Q: Which surface of the target does this binder cover?

A: The target is a very-long-chain 3-oxoacyl-CoA synthase from an unclassified Pseudogymnoascus, possibly just one domain of it. The binder, a 67-residue minibinder with two helices, lies along a highly charged helix near the target's C-terminus and reaches a neighbouring loop. All structures and binding outcomes here come from computation rather than measurement.

Q: The target sequence is: MIQRLTAAIAATSPMVLMLSQSAFFITLWLSLRRHVSIHGPIPGARTLTTINSWFYALVSLGLFLITISPSHDLLARRLYHASKFYEYVDILNVLASGGEIDLHFGVHHLTTMYLTYARVLHHSEGWRIFAALNTAHHVLMYAFFGGATWVRPALPWTGAVQLLVGIATDFWVGKGKIGRGEEVWPNFVGGGILMTYFVLFLRDLELRRRERQEKKKRPEYLKRCRGALISHRKSVADYERRR

The starting binder, our first baseline, is: SLTERELKEAIKKTKKEVKEIEKILERYFKNGTGTEDEIEATIDRLEAKYKQLNELEDELDEFDQAR

Co-folded model of the target and the binder:
């Protein structure tokens, strides 16, 4: 059985394998969501999320160190690509905790291994700078998810910087490929995916800004309403004094 | 404790109630209708609903931090 499975995998197109794993994970996602909707959140899921967050913060630090090292390029690319499949655990932990998957979080986790397939495993020119910034951002992000709430102010900035640099890198590498007569489609795929993430990031920032502004307006509105009532009472009292 | 979905539904319902109270206050001040006691009671009701809404939103923020 194991030898037949190994031979089948070796004979299967890499893209068919990628699409098959996506289909399998989406099935697992929907099954877990259904289970939680029927039976409630899985006990211990929040504790597991905390433990996994600190674990993956440490893994991200290790990935950062190997991405900035010039040694063992193929191993580094394989490990970084493999890490995107591990990040599926983030989706599963949110679902198990009774949470919902917002658009950015879902799109990112379903597509990021396709990004690294196109730009890290294959067509890898310029892969390191985005990977280094992404893994550095992940150290902070997963530390935050693990309870280091003091890093929160940095996350929009580290998140934006990694995406903008990645987009710029794909533009710059693609420009060089055009000059050399090389295929540029991986850079359009990579740049397109990163641009989608950046647009979703800006959408998330705007939604959070709107929520903060609405919350901030509540005491101001109450103050205006109470001030209007006081003015009305004064006008009535002034009128009655003249009578 | 409430799931994230249940929290979002409670927030949506509470926001709808807040908007209804804000409309009543707008009518009072725009049209000059309502007694001072009615207006003051409505302001106090709105304040209580804002407090309720703030508490729900703070609880939802804990889910965002865990994500």
């Amino acid at each position: 059985m194991i030898q037949r499975l190994t031979a089948a995998i070796a004979a299967t197109s890499p893209m068919v394998l990628m699409l098959s794993q996506s289909a399998f994970f989406i099935t697992l996602w929907l099954s877990l969501r259904r289970h939680v909707s029927i039976h409630g959140p899985i006990p211990g899921a929040r504790t597991l999320t905390t433990i996994n967050s600190w674990f993956y913060a440490l893994v991200s630090l290790g990935l950062f160190l190997i991405t900035i090292s010039p040694s063992h390029d193929l191993l580094a690319r394989r490990l970084y690509h493999a890490s995107k499949f591990y990040e599926y655990v983030d989706i599963l932990n949110v679902l198990a905790s009774g949470g919902e998957i917002d658009l950015h979080f879902g799109v990112h986790h379903l597509t990021t291994m396709y990004l690294t397939y196109a730009r890290v495993l294959h067509h890898s020119e310029g892969w390191r700078i985005f990977a280094a910034l992404n893994t550095a951002h992940h150290v902070l992000m997963y530390a935050f998810f693990g309870g280091a709430t003091w890093v929160r102010p940095a996350l929009p900035w580290t998140g934006a910087v990694q995406l903008l640099v990645g987009i710029a890198t794909d533009f710059w590498v693609g420009k060089g490929k055009i000059g050399r007569g090389e295929e540029v489609w991986p850079n359009f795929v990579g740049g397109g995916i990163l641009m989608t993430y950046f647009v979703l990031f800006l959408r998330d920032l705007e939604l959070r800004r709107r929520e903060r502004q609405e919350k901030k307006k509540r005491p101001e509105y109450l103050k205006r309403c109470r001030g209007a009532l006081i003015s009305h009472r004064k006008s009535v009292a002034d009128y009655e004094r003249r009578r | 404790s409430l799931t994230e979905r249940e929290l979002k539904e409670a927030i949506k319902k509470t926001k709808k109630e807040v908007k209804e109270i804000e409309k009543i206050l707008e009518r009072y001040f725009k049209n000059g209708t309502g007694t001072e006691d009615e207006i003051e009671a409505t302001i106090d009701r709105l304040e209580a609903k804002y407090k309720q809404l703030n508490e729900l939103e703070d609880e939802l923020d804990e889910f965002d931090q865990a994500r």

What does the substitution E36→G do to the binder?

A: E36, in the second helix, rests against target L229 and R233 and forms a salt bridge with R233. Predicted binding is unchanged, so the baseline stays. Glycine hydrogen-bonds to R233 through its backbone, while binder D37 takes over the salt bridge and I39 meets target H232, which probably compensates.

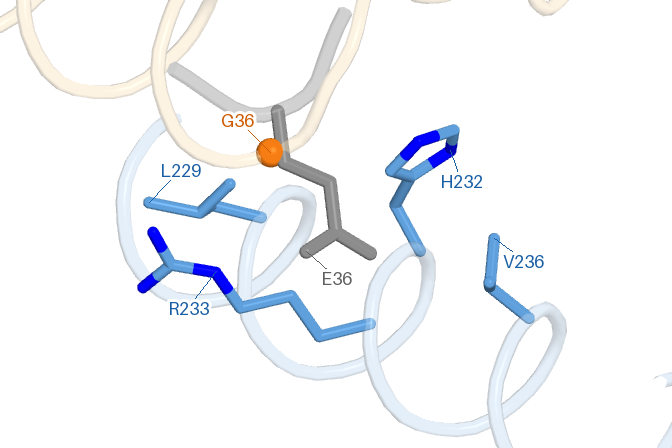
E36→G beside target L229, H232 and R233, with the old side chain gray, the new one orange and target residues blue. Only one of the repeated predictions is pictured each time, with dashes for its possible hydrogen bonds; a bond that most other predictions lack is treated as absent in the text.

Q: What about E22→D, in the first helix?

A: E22 lies against target Y221. This candidate is predicted to bind about as tightly as the baseline. Aspartate keeps the contact and adds a hydrogen bond to Y221, so a shorter acid seems to serve equally well.

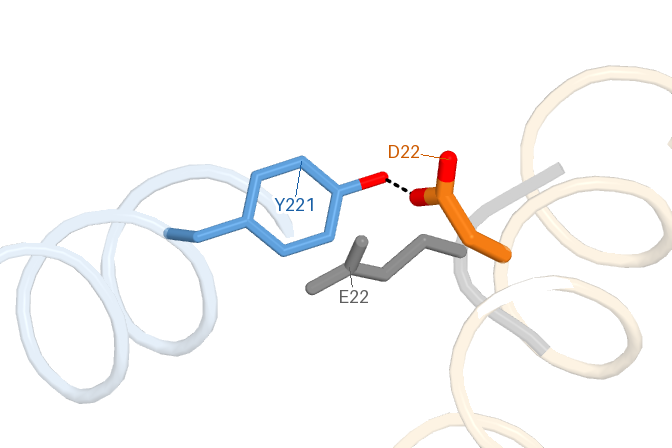
E22→D with target Y221.

Q: And F29→Y?

A: F29, also in the first helix, covers target C225 and A228. Predicted affinity holds steady. Tyrosine keeps only A228, and binder I43 loses target L229, but these losses appear tolerable.

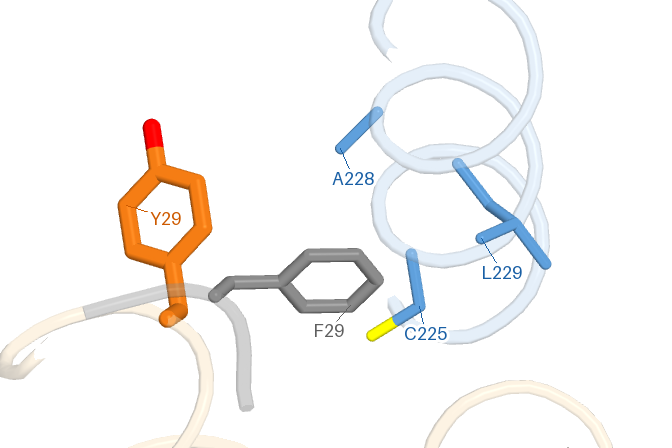
F29→Y near target C225, A228 and L229.

Q: How does F29→H compare?

A: It replaces the same phenylalanine over target C225 and A228, and predicted binding is again unchanged. The smaller, more polar histidine makes no lasting target contact, suggesting that this patch contributes little. F29 stays in the baseline.

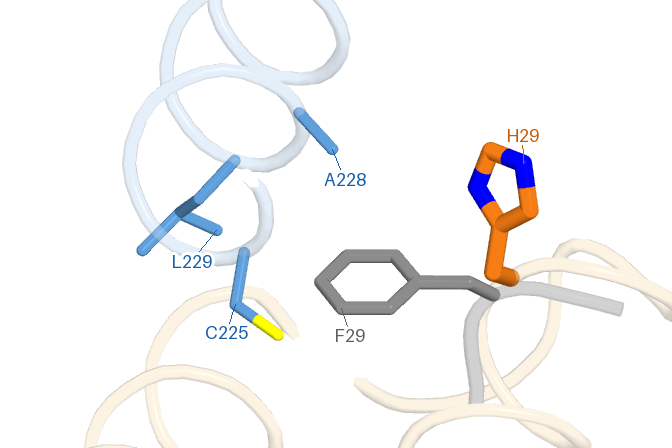
F29→H near target C225, A228 and L229.

Q: What happens with E20→A, E40→Q and F63→Y together?

A: E20 has no steady contact. In the second helix, E40 touches target L229 and pairs with R233, while F63 grazes target R46 and S97. Predicted affinity is about the same, and none is kept. A20 stays off the interface, Q40 retains L229 without the salt bridge, and binder D44 loses its bridge to target R226. Y63 hydrogen-bonds to R46 and lies on target G98 and G99, and binder R67 gains target F145. Gains and losses may cancel.

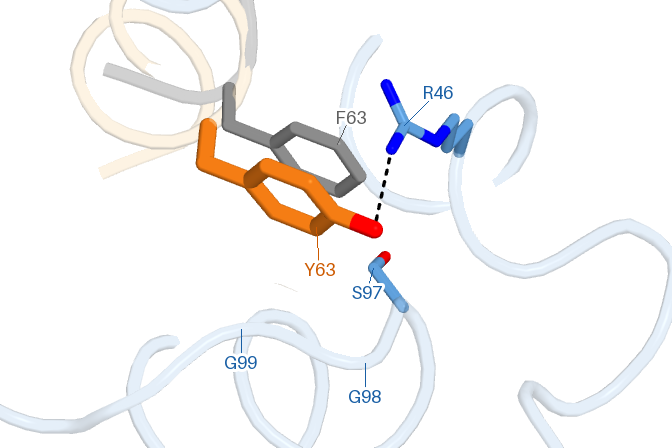
F63→Y with target R46, S97, G98 and G99.

Q: How does a candidate with I43→Q, Y50→D and D61→Y fare?

A: All sit in the second helix. I43 nestles against target C225, R226 and L229, Y50 lies on target R218 and L222, and D61 has no steady partner. Predicted binding is greatly reduced, and the candidate is dropped. No reliable bound arrangement emerges, so its contacts are unknown. Making two central packing residues polar plausibly disrupts the interface, though no single substitution can be blamed.

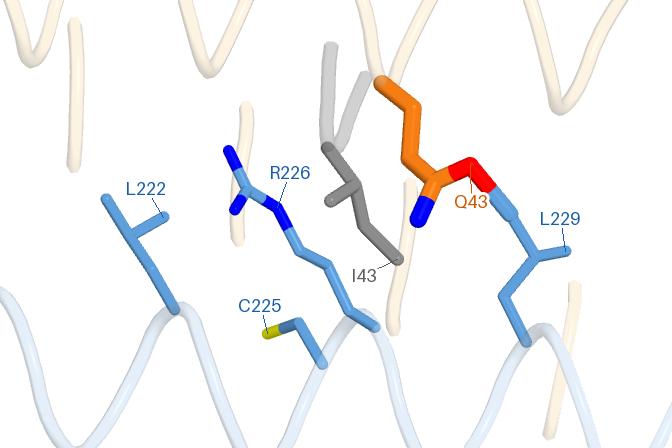
I43→Q with target L222, C225, R226 and L229.

Q: What does E36→N do?

A: It removes the glutamate that touches target L229 and bridges to R233. Predicted binding stays level, and so the baseline stands. Asparagine touches both residues and hydrogen-bonds to target H232. As with glycine, the charge here looks dispensable.

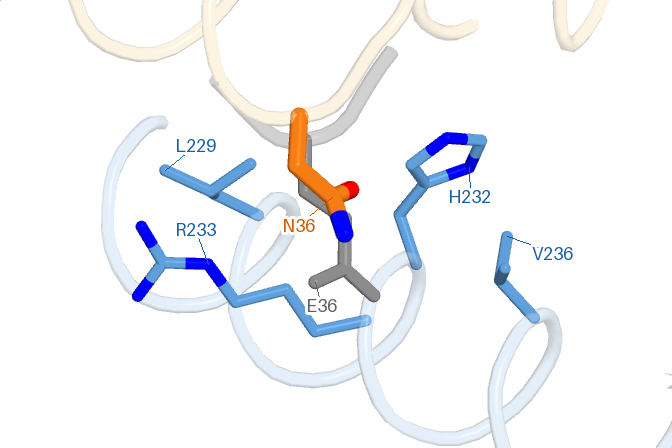
E36→N beside target L229, H232 and R233.

Q: And A66→Q, in the binder's C-terminal tail?

A: A66 only brushes target T49. The substitution is predicted to improve binding, and this candidate becomes the baseline. Glutamine rests against target R46, and binder E62 gains a salt bridge to that arginine. The longer polar side chain probably reaches surface that alanine cannot.

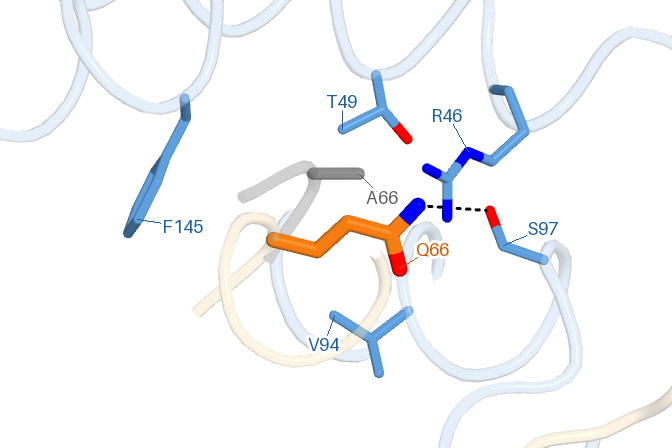
A66→Q among target R46, T49, V94, S97 and F145.

Q: From there, what about E26→Y, I43→Y and D61→Y?

A: In this baseline, first-helix E26 touches and hydrogen-bonds to target Y221, I43 contacts target C225, R226 and L229, and D61 pairs with target R152. Predicted affinity falls, so none is kept. Y26 hardly reaches Y221, Y43 trades L229 for L222, and Y61 touches R152 with a hydrogen bond in place of the salt bridge. Binder L25 gains C225, but D44 and E47 both lose their bridges to R226. The bulky ring at 43 may disturb those pairs, although the three effects cannot be separated.

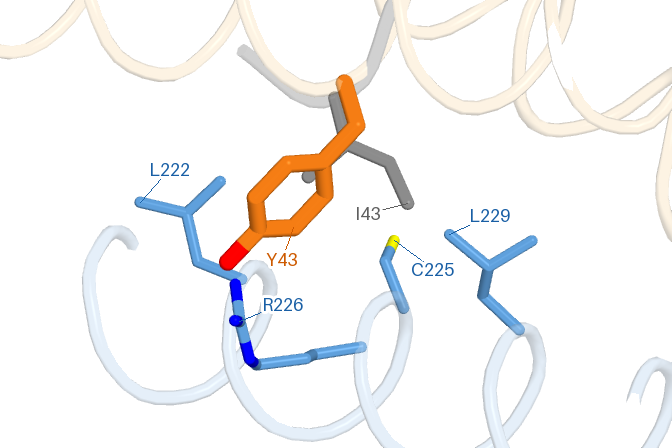
I43→Y with target L222, C225, R226 and L229.

Q: What about I43→L alone?

A: Isoleucine here spans target C225, R226 and L229. The candidate is predicted to bind more weakly and is set aside. Leucine misses L229, as does binder E40, while E26 loses its hydrogen bond to target Y221 and E62 its bridge to target R46. The two side chains are isomers, so the fit probably depends on shape as well as hydrophobicity.

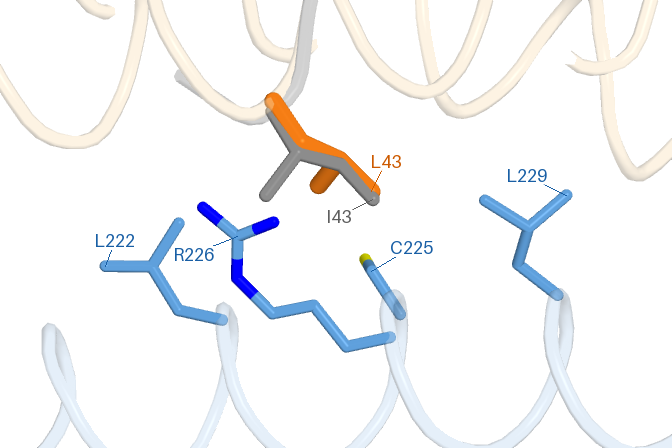
I43→L with target L222, C225, R226 and L229.

Q: What comes of K23→R, E36→S and F63→Y?

A: K23 has no steady contact, E36 engages target L229 and R233, and F63 now lies on target G98 and G99. Predicted binding is weaker, leaving the baseline in place. R23 finds no partner, S36 keeps only a touch on R233, and Y63 leaves the glycines and just grazes target R46. Binder I39 gains target H232, but E62 loses R46. Since position 36 tolerates glycine and asparagine, disruption around 63 is a plausible, unproven cause.

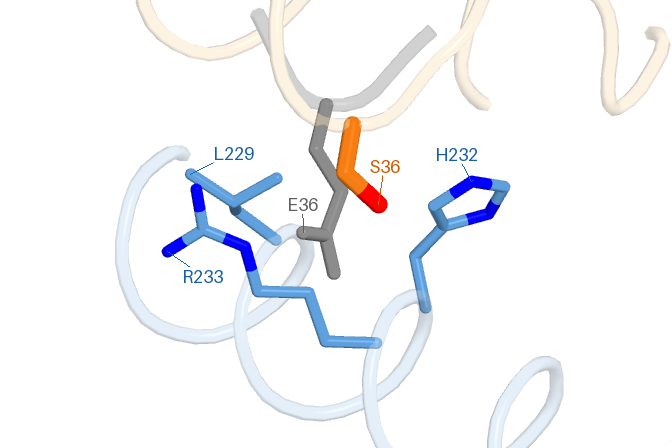
E36→S beside target L229, H232 and R233.

Q: And R5→A, early in the first helix?

A: R5 makes only glancing contact with target E100. Predicted affinity falls sharply, and arginine stays. Alanine also skims E100, and binder K8 gains packing against it. The contacts do not explain so large a drop.

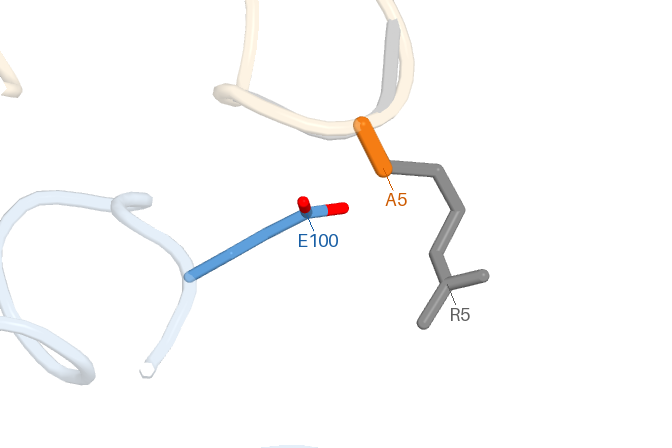
R5→A near target E100.

Q: What about F29→L, E40→R and E62→R?

A: F29 covers target C225 and A228, E40 touches target L229 and pairs with R233, and E62 pairs with target R46. Together these are predicted to impair binding severely and are discarded. L29 keeps both contacts, but R40 puts a positive charge beside R233, and R62 has no steady partner. Binder F63 also leaves target G98 and G99, and binder R5 approaches target R33. Reversing two charges that face arginines is the likeliest cause, though neither is tested alone.

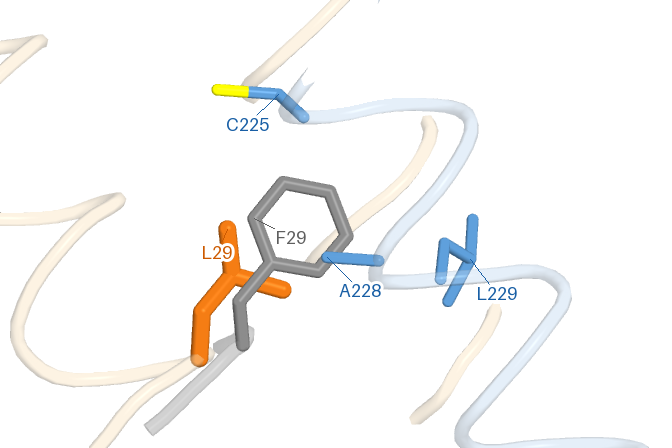
F29→L near target C225, A228 and L229.

Q: How do L53→I, E57→D and D64→N fare?

A: In the second helix, L53 leans on target R218 and E57 forms a salt bridge with it. D64, in the tail, has no steady contact. Predicted binding is essentially unchanged, as is the baseline. I53 keeps R218, D57 switches to target K215, and N64 remains unpartnered. Binder N54 loses its links to both basic residues, and D58 its bridge to K215. This charged stretch seems to accept alternative pairings.

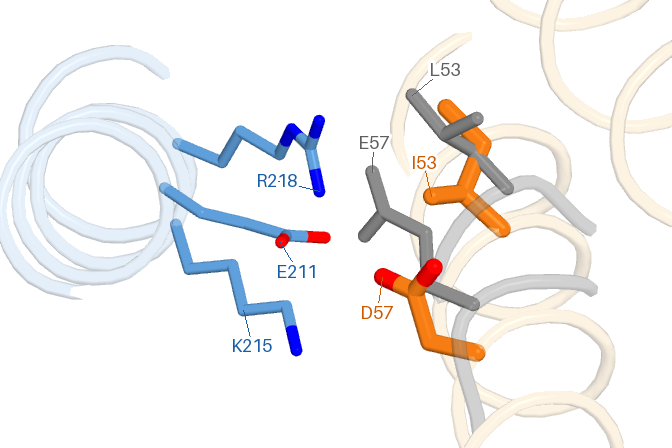
E57→D and L53→I with target E211, K215 and R218.

Q: What about E26→D, R45→L and D61→E?

A: E26 touches and hydrogen-bonds to target Y221, R45 has no steady contact, and D61 pairs with target R152. Predicted affinity neither rises nor falls appreciably, so these are not adopted. D26 keeps the hydrogen bond, E61 keeps the salt bridge, and L45 stays off the interface. Binder E22 adds a backbone hydrogen bond to Y221, and L25 meets target C225. Preserving both acids probably preserves their roles.

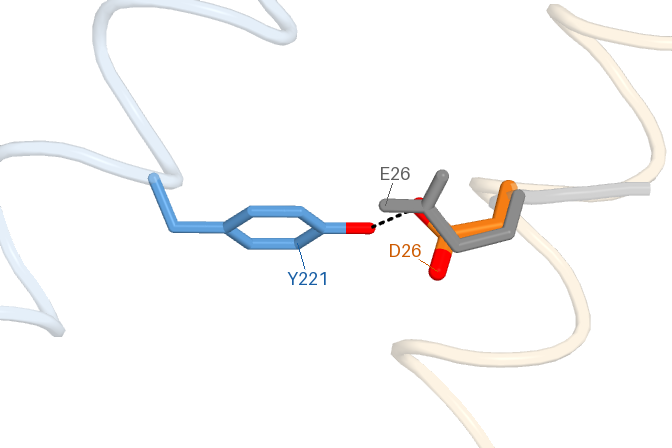
E26→D with target Y221.

Q: And D61→E with D64→R and R67→V?

A: D61 pairs with target R152, and D64 has no steady partner. The terminal R67 touches target V94 and F105 and bridges to D102. Predicted binding is improved, making this the new baseline. E61 keeps R152. V67 settles against target H104, F105 and H108, with a backbone hydrogen bond to H137. R64 lies on target R208, despite the like charges of R208 and R152 nearby. Binder Q65 leaves target F144 and hydrogen-bonds to the backbone of target E100 and D102. A better-seated tail probably explains the gain, but no one substitution can take the credit.

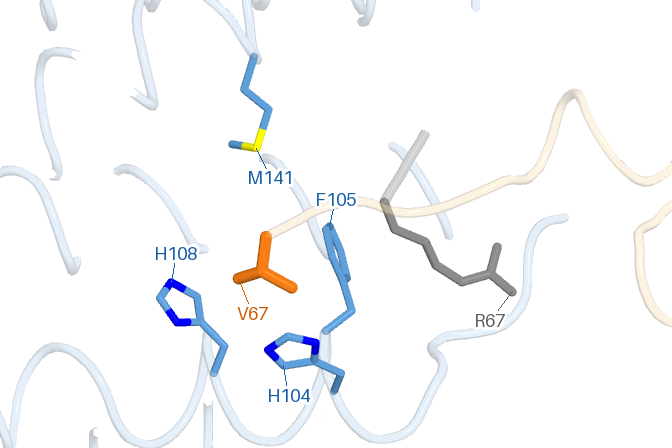
R67→V with target H104, F105, H108 and M141, the old binder laid onto the new pose.

Q: What does Q65→N do on that baseline?

A: Besides those backbone hydrogen bonds, Q65 touches target D102 and F105, and its own backbone bonds to target R208. Predicted binding is reduced, so glutamine stays. Asparagine gives up these contacts for target F144, while binder Q66 loses target M141 and V67 its bond to target H137. One methylene shorter, the amide probably cannot reach the loop and hold the tail in place.

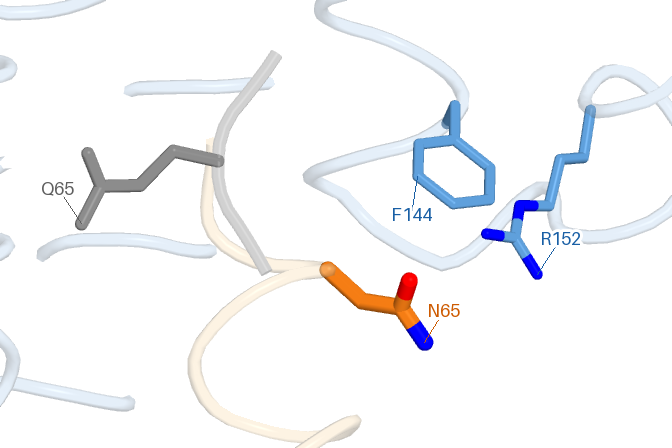
Q65→N near target F144 and R152, the old binder laid onto the new pose.

Q: Which design is best overall?

A: The one carrying A66→Q, D61→E, D64→R and R67→V. It is predicted to bind far more tightly than the starting design, with a confidently modelled interface.

Its sequence is: SLTERELKEAIKKTKKEVKEIEKILERYFKNGTGTEDEIEATIDRLEAKYKQLNELEDELEEFRQQV

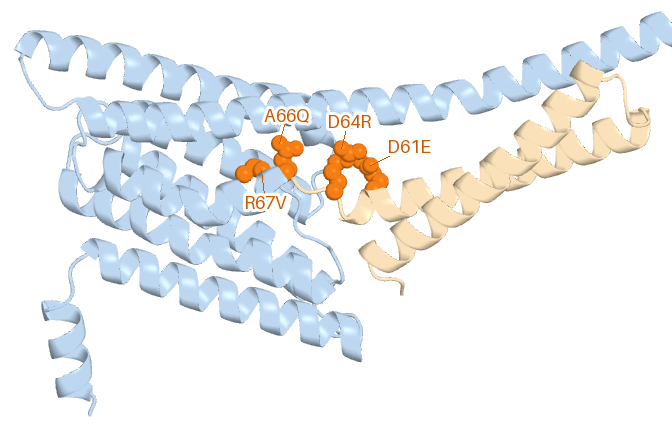
The final complex, with the target pale blue, the binder pale orange and side chains that differ from the start as orange spheres.

Q: What does this target want from a binder?

A: Along the target's helix, the predictions favor a hydrophobic stripe bordered by acids. Binder I43 fits C225, R226 and L229 better than leucine does, with L46 and Y50 continuing the stripe over target L222. Acids at binder 40, 44, 47, 57 and 58 meet the target's arginines and lysine, and those at 61 and 62 meet target R152 and R46. Binder positions 22, 29 and 36 tolerate the single substitutions tried.

Both predicted gains involve the tail. The favored arrangement has Q65 reaching the backbone of target E100 and D102, Q66 now against target M141 and F145, and a small hydrophobic V67 against target H104, F105 and H108, though the valine's benefit is seen only together with E61 and R64.

The predictions argue against replacing R5 with alanine, shortening Q65 or reshaping I43. Less certainly, since the evidence comes from combinations, they disfavor polar residues at 43 and 50 and positive charges at 40 and 62.